# Side-chain changes in a minibinder against a bacterial cupin protein

The target was a bacterial protein containing a cupin type-2 domain, and the binder was a helical miniprotein of 63 residues. All structures and binding effects described here were predicted by computation, not measured in a laboratory.

Target sequence: MKKINENEVPAKFGTWGSRYLFNEPDFSAGSAELIPGKEIAEHMHDDEKEFFYFIKGTPLFKACGKEYRVSEGDAFLVEEGESHALINDTNGVIKINFVKMKIK

Starting binder sequence: GPLDKEKLSAAFKKAQAEDDTKKIDEILELVYKVAQQTGSKSIEDFFDYLQQLQKEYVAAKKQ

The site lay mainly along a loop near the start of the target chain, V9 to W16, with N7 and E8 just before it and K38 on a strand nearby. The binder faced it with helix 2, which carried D25, L28, E29 and Y32, and helix 3, which carried F47, Q51 and K55. Each round made changes to the reference, meaning the best design up to that point, and was compared with it. Changed positions always belong to the binder.

## Helix 2 and the aromatic residues of the target loop

In round 1, L28P+Y32F made the modelled interaction much weaker. L28 had rested against target F13, while Y32 had packed on target K12 and F13 and hydrogen-bonded to K12. Proline tends to disrupt a helix, and phenylalanine lacks the tyrosine hydroxyl. Either could explain why the variant could not be placed reliably on the target.

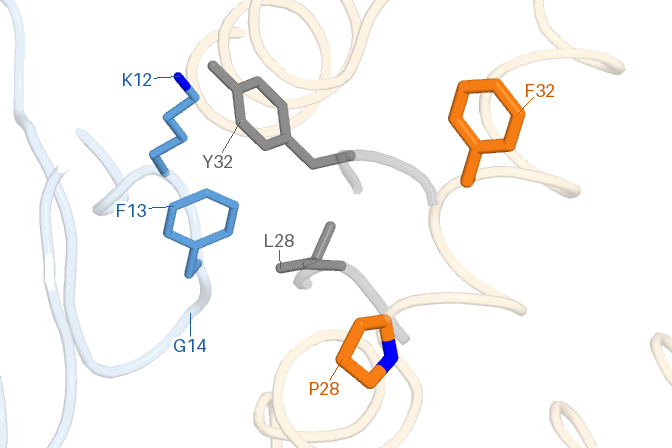
L28P+Y32F is overlaid on the reference pose beside target K12, F13 and G14, with old side chains gray, new ones orange and target residues blue. These views use one predicted model apiece and draw its polar contacts as dashes; the text follows the consensus of the predictions, so the two can differ.

Round 2, I24T+Y32F, was far inferior by the score. Binder I24 had only grazed target G14, and the binding mode became uncertain even without a proline. The repeated loss of the Y32 hydroxyl was a plausible cause, although the polar threonine may also have disturbed the binder's own packing.

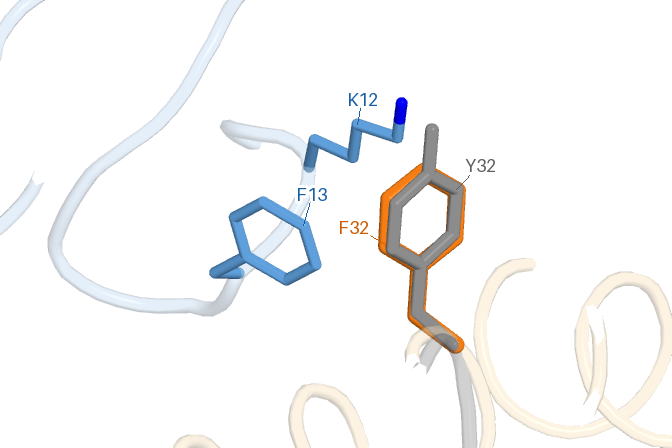
Y32F is superimposed on the reference pose near target K12 and F13.

L28V+E29I, in round 3, was predicted to diminish binding sharply. E29 had packed on target F13 and W16, hydrogen-bonded to W16 and formed a salt bridge with target K38. Isoleucine can make neither polar interaction, and valine has less reach toward F13 than leucine. No dependable arrangement of the complex emerged.

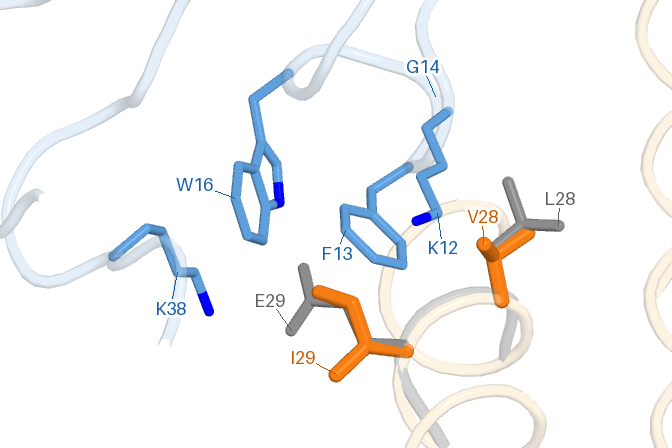
L28V+E29I is overlaid on the reference pose with target K12, F13, G14, W16 and K38.

Round 4 brought E29D+K55I, which was computed to be highly unfavorable. Aspartate kept the charge of E29 but was one methylene shorter, perhaps too short to reach target W16 and K38. On helix 3, isoleucine replaced a lysine that had lain against target P10. The model was too uncertain to show the new contacts.

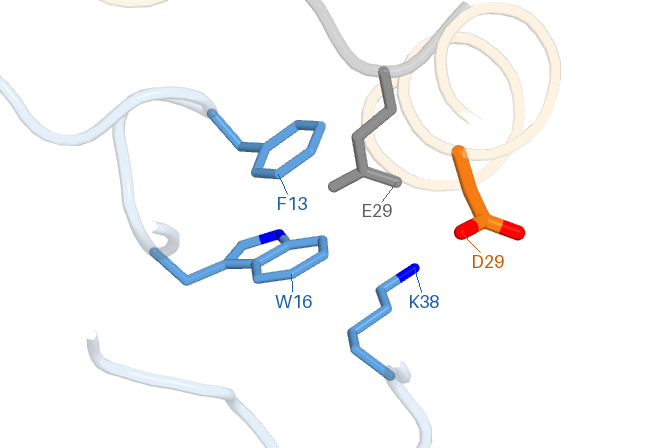
E29D is shown with target F13, W16 and K38.

With E29F+V58A in round 5, the modelled interaction weakened greatly. F29 still packed on target F13 and W16, but the hydrogen bond to W16 and the salt bridge to target K38 were gone. A58 made no steady contact where valine had brushed target N7 and P10. The binder also shifted, and Y32 lost its hydrogen bond to target K12. Aromatic packing apparently did not make up for these losses.

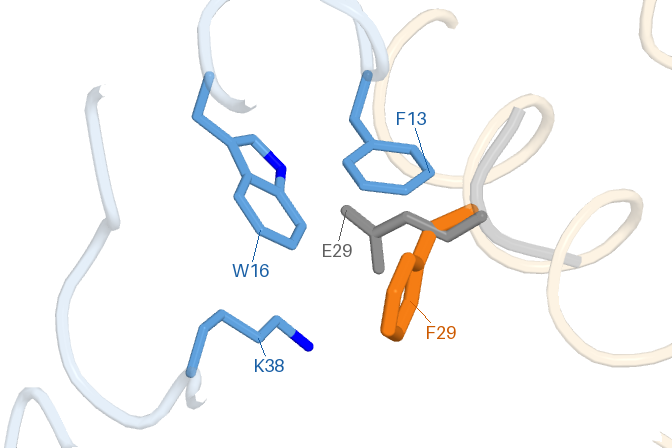
E29F is shown beside target F13, W16 and K38.

Round 6 paired E29D+V58I and scored far below the reference. Isoleucine added bulk near target N7 and P10, but the binder's position was again unresolved. The change shared with round 4 cast suspicion on the shortened acid facing target W16 and K38.

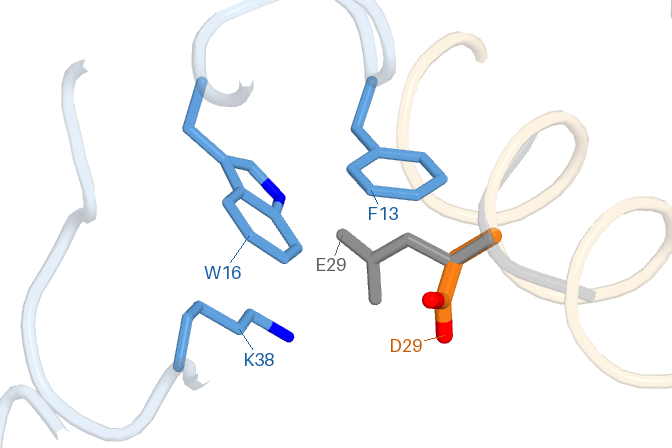
E29D is laid onto the reference pose near target F13, W16 and K38.

## The loop backbone and its neighboring side chains

D25F+Q51D was predicted to diminish binding severely in round 7. D25 had packed on target G14 and T15 and hydrogen-bonded to both the backbone and side chain of T15, bonds that a phenyl ring cannot form. Q51 had bonded to the backbone of target K12, and aspartate is shorter and lacks its amide donor. With both polar anchors altered, no credible binding mode remained.

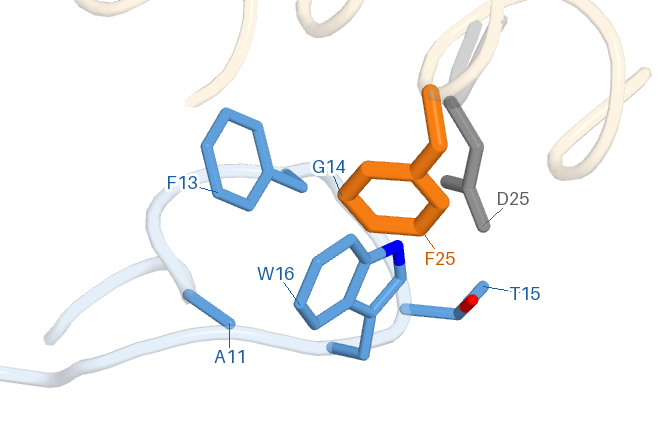
D25F is overlaid on the reference pose with target A11, F13, G14, T15 and W16.

In round 8, F47Y+Q54H was inferior by the score. F47 had packed on target K12 and F13, whereas Y47 hydrogen-bonded to the K12 backbone instead. H54 packed on target G14, where glutamine had only skimmed P10 and G14, and binder T21 gained contact with target T15. These additions may have been worth less than the lost phenylalanine packing.

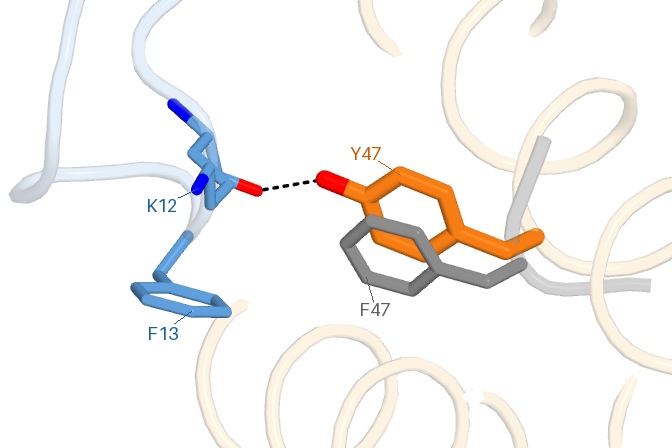
F47Y is shown next to target K12 and F13.

The modelled interaction became far weaker with E29V+Y32E in round 9. Valine offered no polar group to target W16 or K38, and glutamate removed the ring that had covered target K12 and F13. An acid near K12 might seem complementary, yet the pair gave no trustworthy complex.

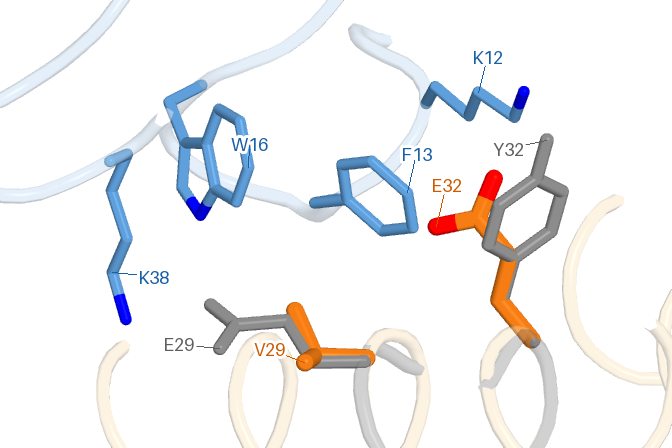
E29V+Y32E is superimposed on the reference pose with target K12, F13, W16 and K38.

Round 10, D25S+E29D, was computed to be strongly unfavorable and left the binder's placement in doubt. Both changes were polar but shortened a side chain. Serine may have been unable to reproduce the bonds to target T15, and aspartate those to target W16 and K38, suggesting that geometry mattered as well as polarity.

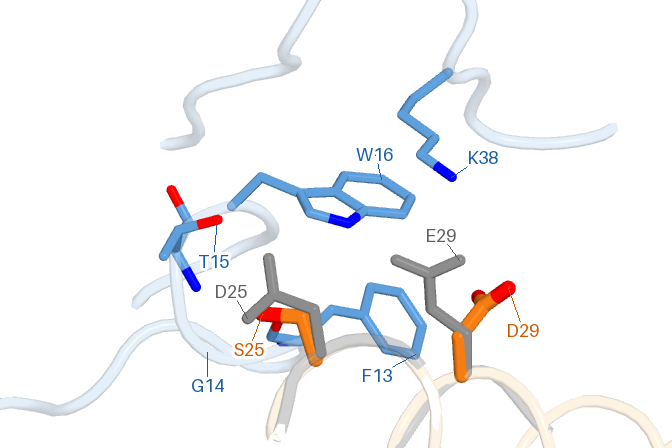
D25S+E29D is overlaid on the reference pose with target F13, G14, T15, W16 and K38.

For Y32M+F47Y in round 11, a large loss of binding was predicted. Both original rings had packed on target K12 and F13. Methionine kept some hydrophobic bulk without the ring or hydroxyl of Y32, while Y47 brought a polar group into the same patch. The resulting model was not reliable enough to assign contacts.

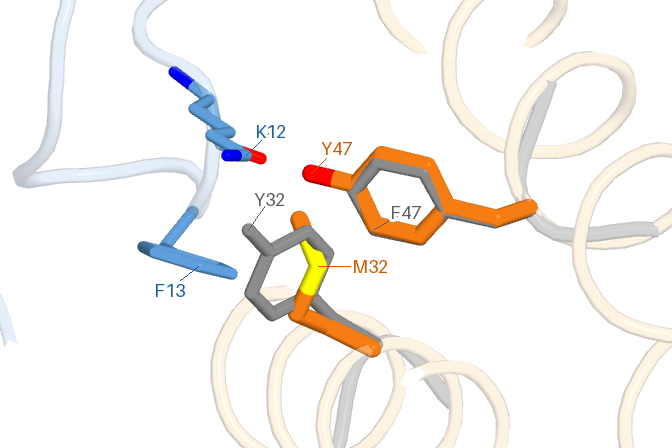
Y32M+F47Y is laid onto the reference pose beside target K12 and F13.

Y32M+K62R, in round 12, also proved far inferior by the score, with no well-defined binding mode. K62 had made only glancing contact with target N7 and E8, and arginine preserved its charge. Losing the tyrosine against target K12 and F13 was therefore the likelier cause.

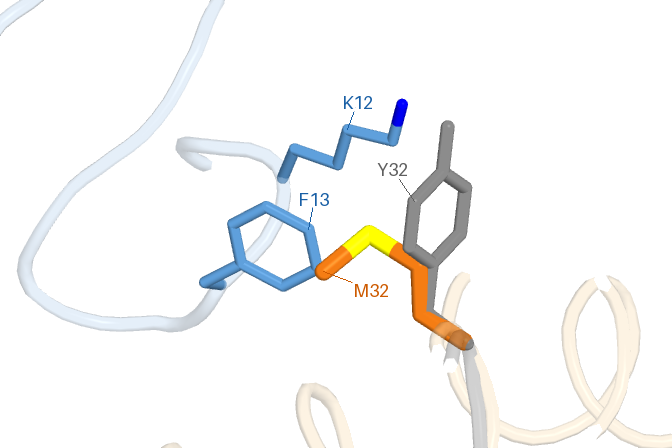
Y32M is superimposed on the reference pose near target K12 and F13.

## The end of helix 3 and target N7 to P10

In round 13, V58I+K62N made the modelled interaction stronger, and the variant became the reference. I58 packed on target P10, which valine had scarcely reached. N62 remained in light contact with target N7 but no longer approached E8. The extra carbon against the proline ring was a plausible source of the gain, though the changes were not separated. This result also pointed to E29D as the liability in round 6.

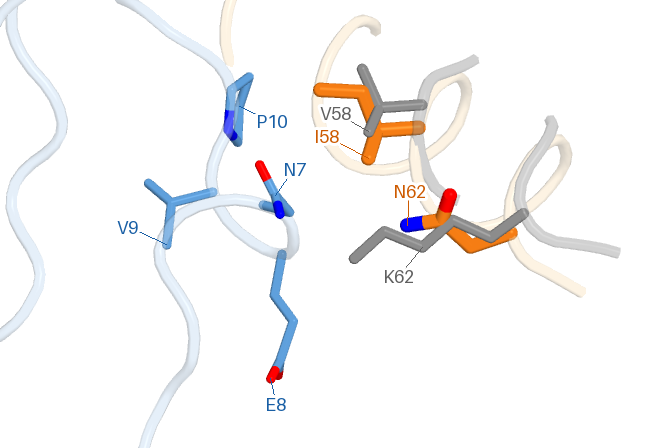
V58I+K62N is shown with target N7, E8, V9 and P10.

Round 14, Q36T+I58L, left predicted binding essentially unchanged, so the reference was retained. Binder position 36, on helix 2, had no steady target contact before or after. L58 packed on target E8 and V9 as well as P10, but the broader contact brought no evident advantage in this pair.

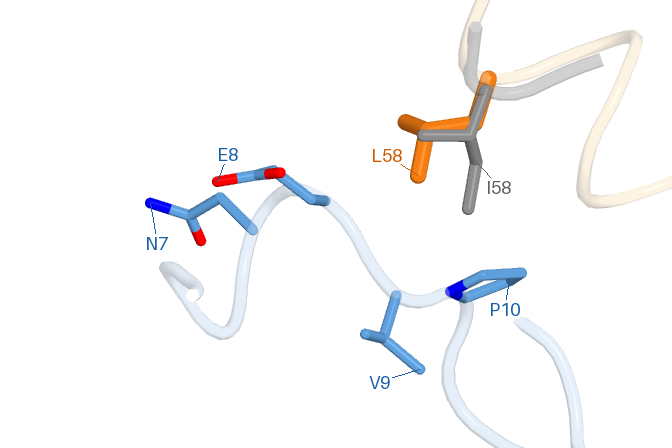
I58L is shown beside target N7, E8, V9 and P10.

Y32T+K55L was computed to be very unfavorable in round 15, and the binder could not be positioned with confidence. K55 was by then only grazing target P10. Threonine retained a hydroxyl at position 32, but on a side chain probably too short to bond to target K12 or cover F13.

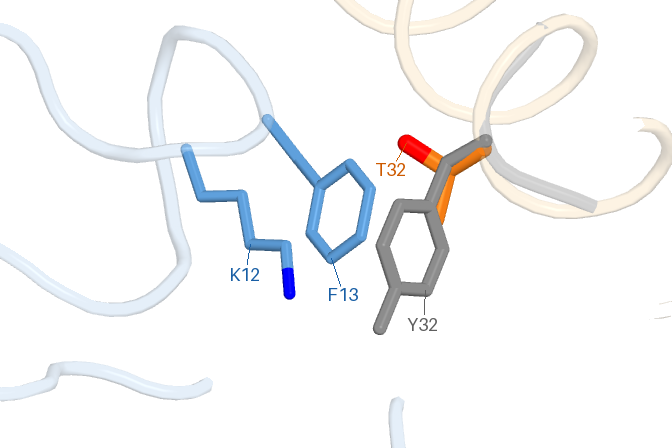
Y32T is overlaid on the reference pose with target K12 and F13.

Round 16 combined L28M+N62R and was predicted to diminish binding. M28 packed on target F13 as leucine had, and R62 lightly touched target E8 in addition to N7. The contacts did not explain the decline, although flexible methionine may have fitted F13 less snugly.

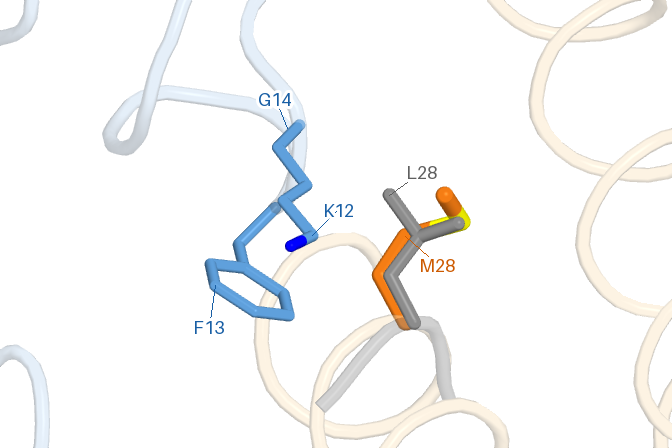
L28M is shown near target K12, F13 and G14.

K55Y+N62R, in round 17, was superior by the score and became the reference. Y55 packed on target V9 and P10, where lysine had hardly touched P10. R62 settled against target N7, and binder I58 extended its packing to target E8 and V9. A broad ring suits such a nonpolar valine and proline surface. Since N62R had also been part of round 16, the tyrosine was the likelier contributor, possibly in cooperation with the arginine.

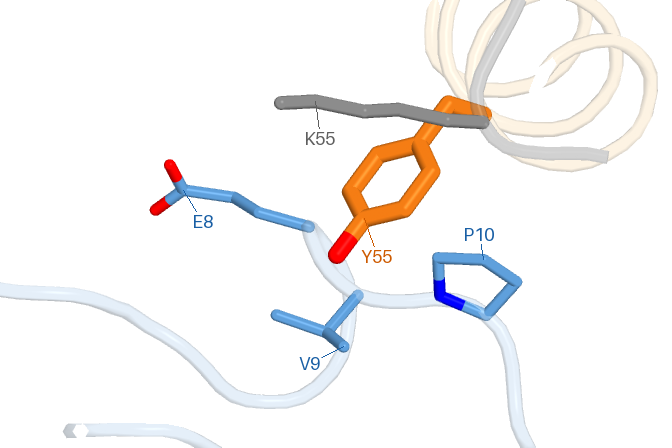
K55Y is shown with target E8, V9 and P10.

## The helix 2 face at target F13

With I24L+L28V in round 18, the modelled interaction grew much weaker and the binding mode uncertain. I24 had been marginal to target G14, whereas L28 had packed directly on target F13. As in round 3, valine may have left a gap there, and it is also less suited to helices than leucine.

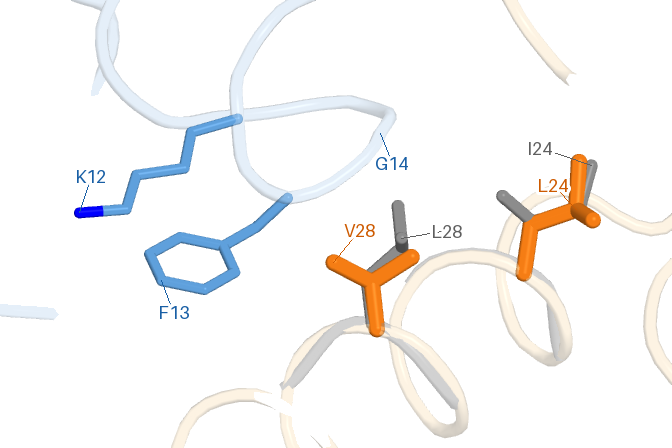
I24L+L28V is superimposed on the reference pose with target K12, F13 and G14.

In round 19, E29P+Q54L was predicted to diminish binding drastically, and no reliable complex was obtained. Proline removed the carboxylate that had engaged target W16 and K38, and probably strained helix 2. Leucine replaced Q54, which by then packed on target P10, but its own effect could not be distinguished.

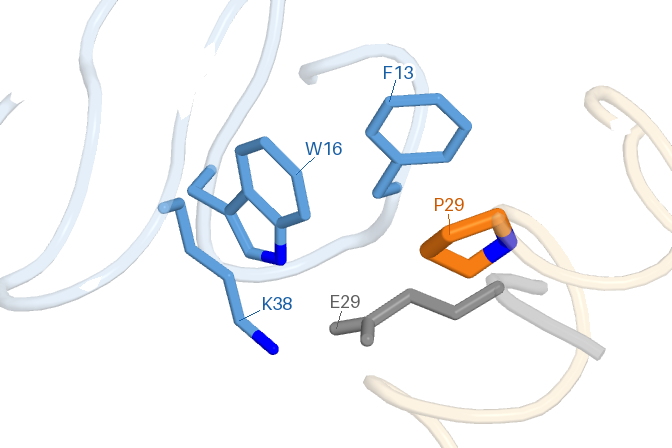
E29P is overlaid on the reference pose near target F13, W16 and K38.

## The complete interface

The best design overall came from round 17. It carried K55Y+V58I+K62R relative to the start, was superior to it by the score and had a confidently predicted interface.

Final binder sequence: GPLDKEKLSAAFKKAQAEDDTKKIDEILELVYKVAQQTGSKSIEDFFDYLQQLQYEYIAAKRQ

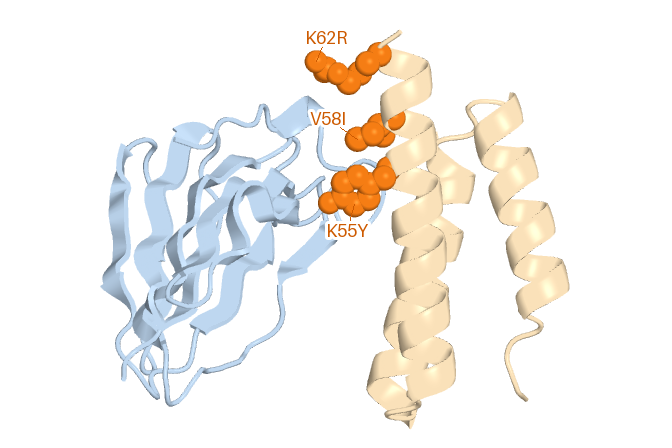
The final complex is shown with the target pale blue, the binder pale orange and the side chains that differ from the start as orange spheres.

The predictions favored preserving the binder residues around target K12 to W16. These were aspartate at 25 for T15, leucine at 28 for F13, a full-length glutamate at 29 for W16 and K38, tyrosine at 32 and phenylalanine at 47 for K12 and F13, and glutamine at 51 for the K12 backbone. Every variant that altered one of them was computed to be unfavorable. Because all changes came in pairs, the evidence was firmest at the repeatedly tested positions 29 and 32. The results argued against shortening these side chains, removing their polar groups or rings, or placing proline in helix 2.

The predicted gains lay at the end of helix 3, facing target N7 to P10. There the models favored larger side chains with nonpolar surface: tyrosine at 55 against V9 and P10, and isoleucine or perhaps leucine at 58 against E8 to P10. Arginine at 62 accompanied them against N7, although its separate benefit was not established.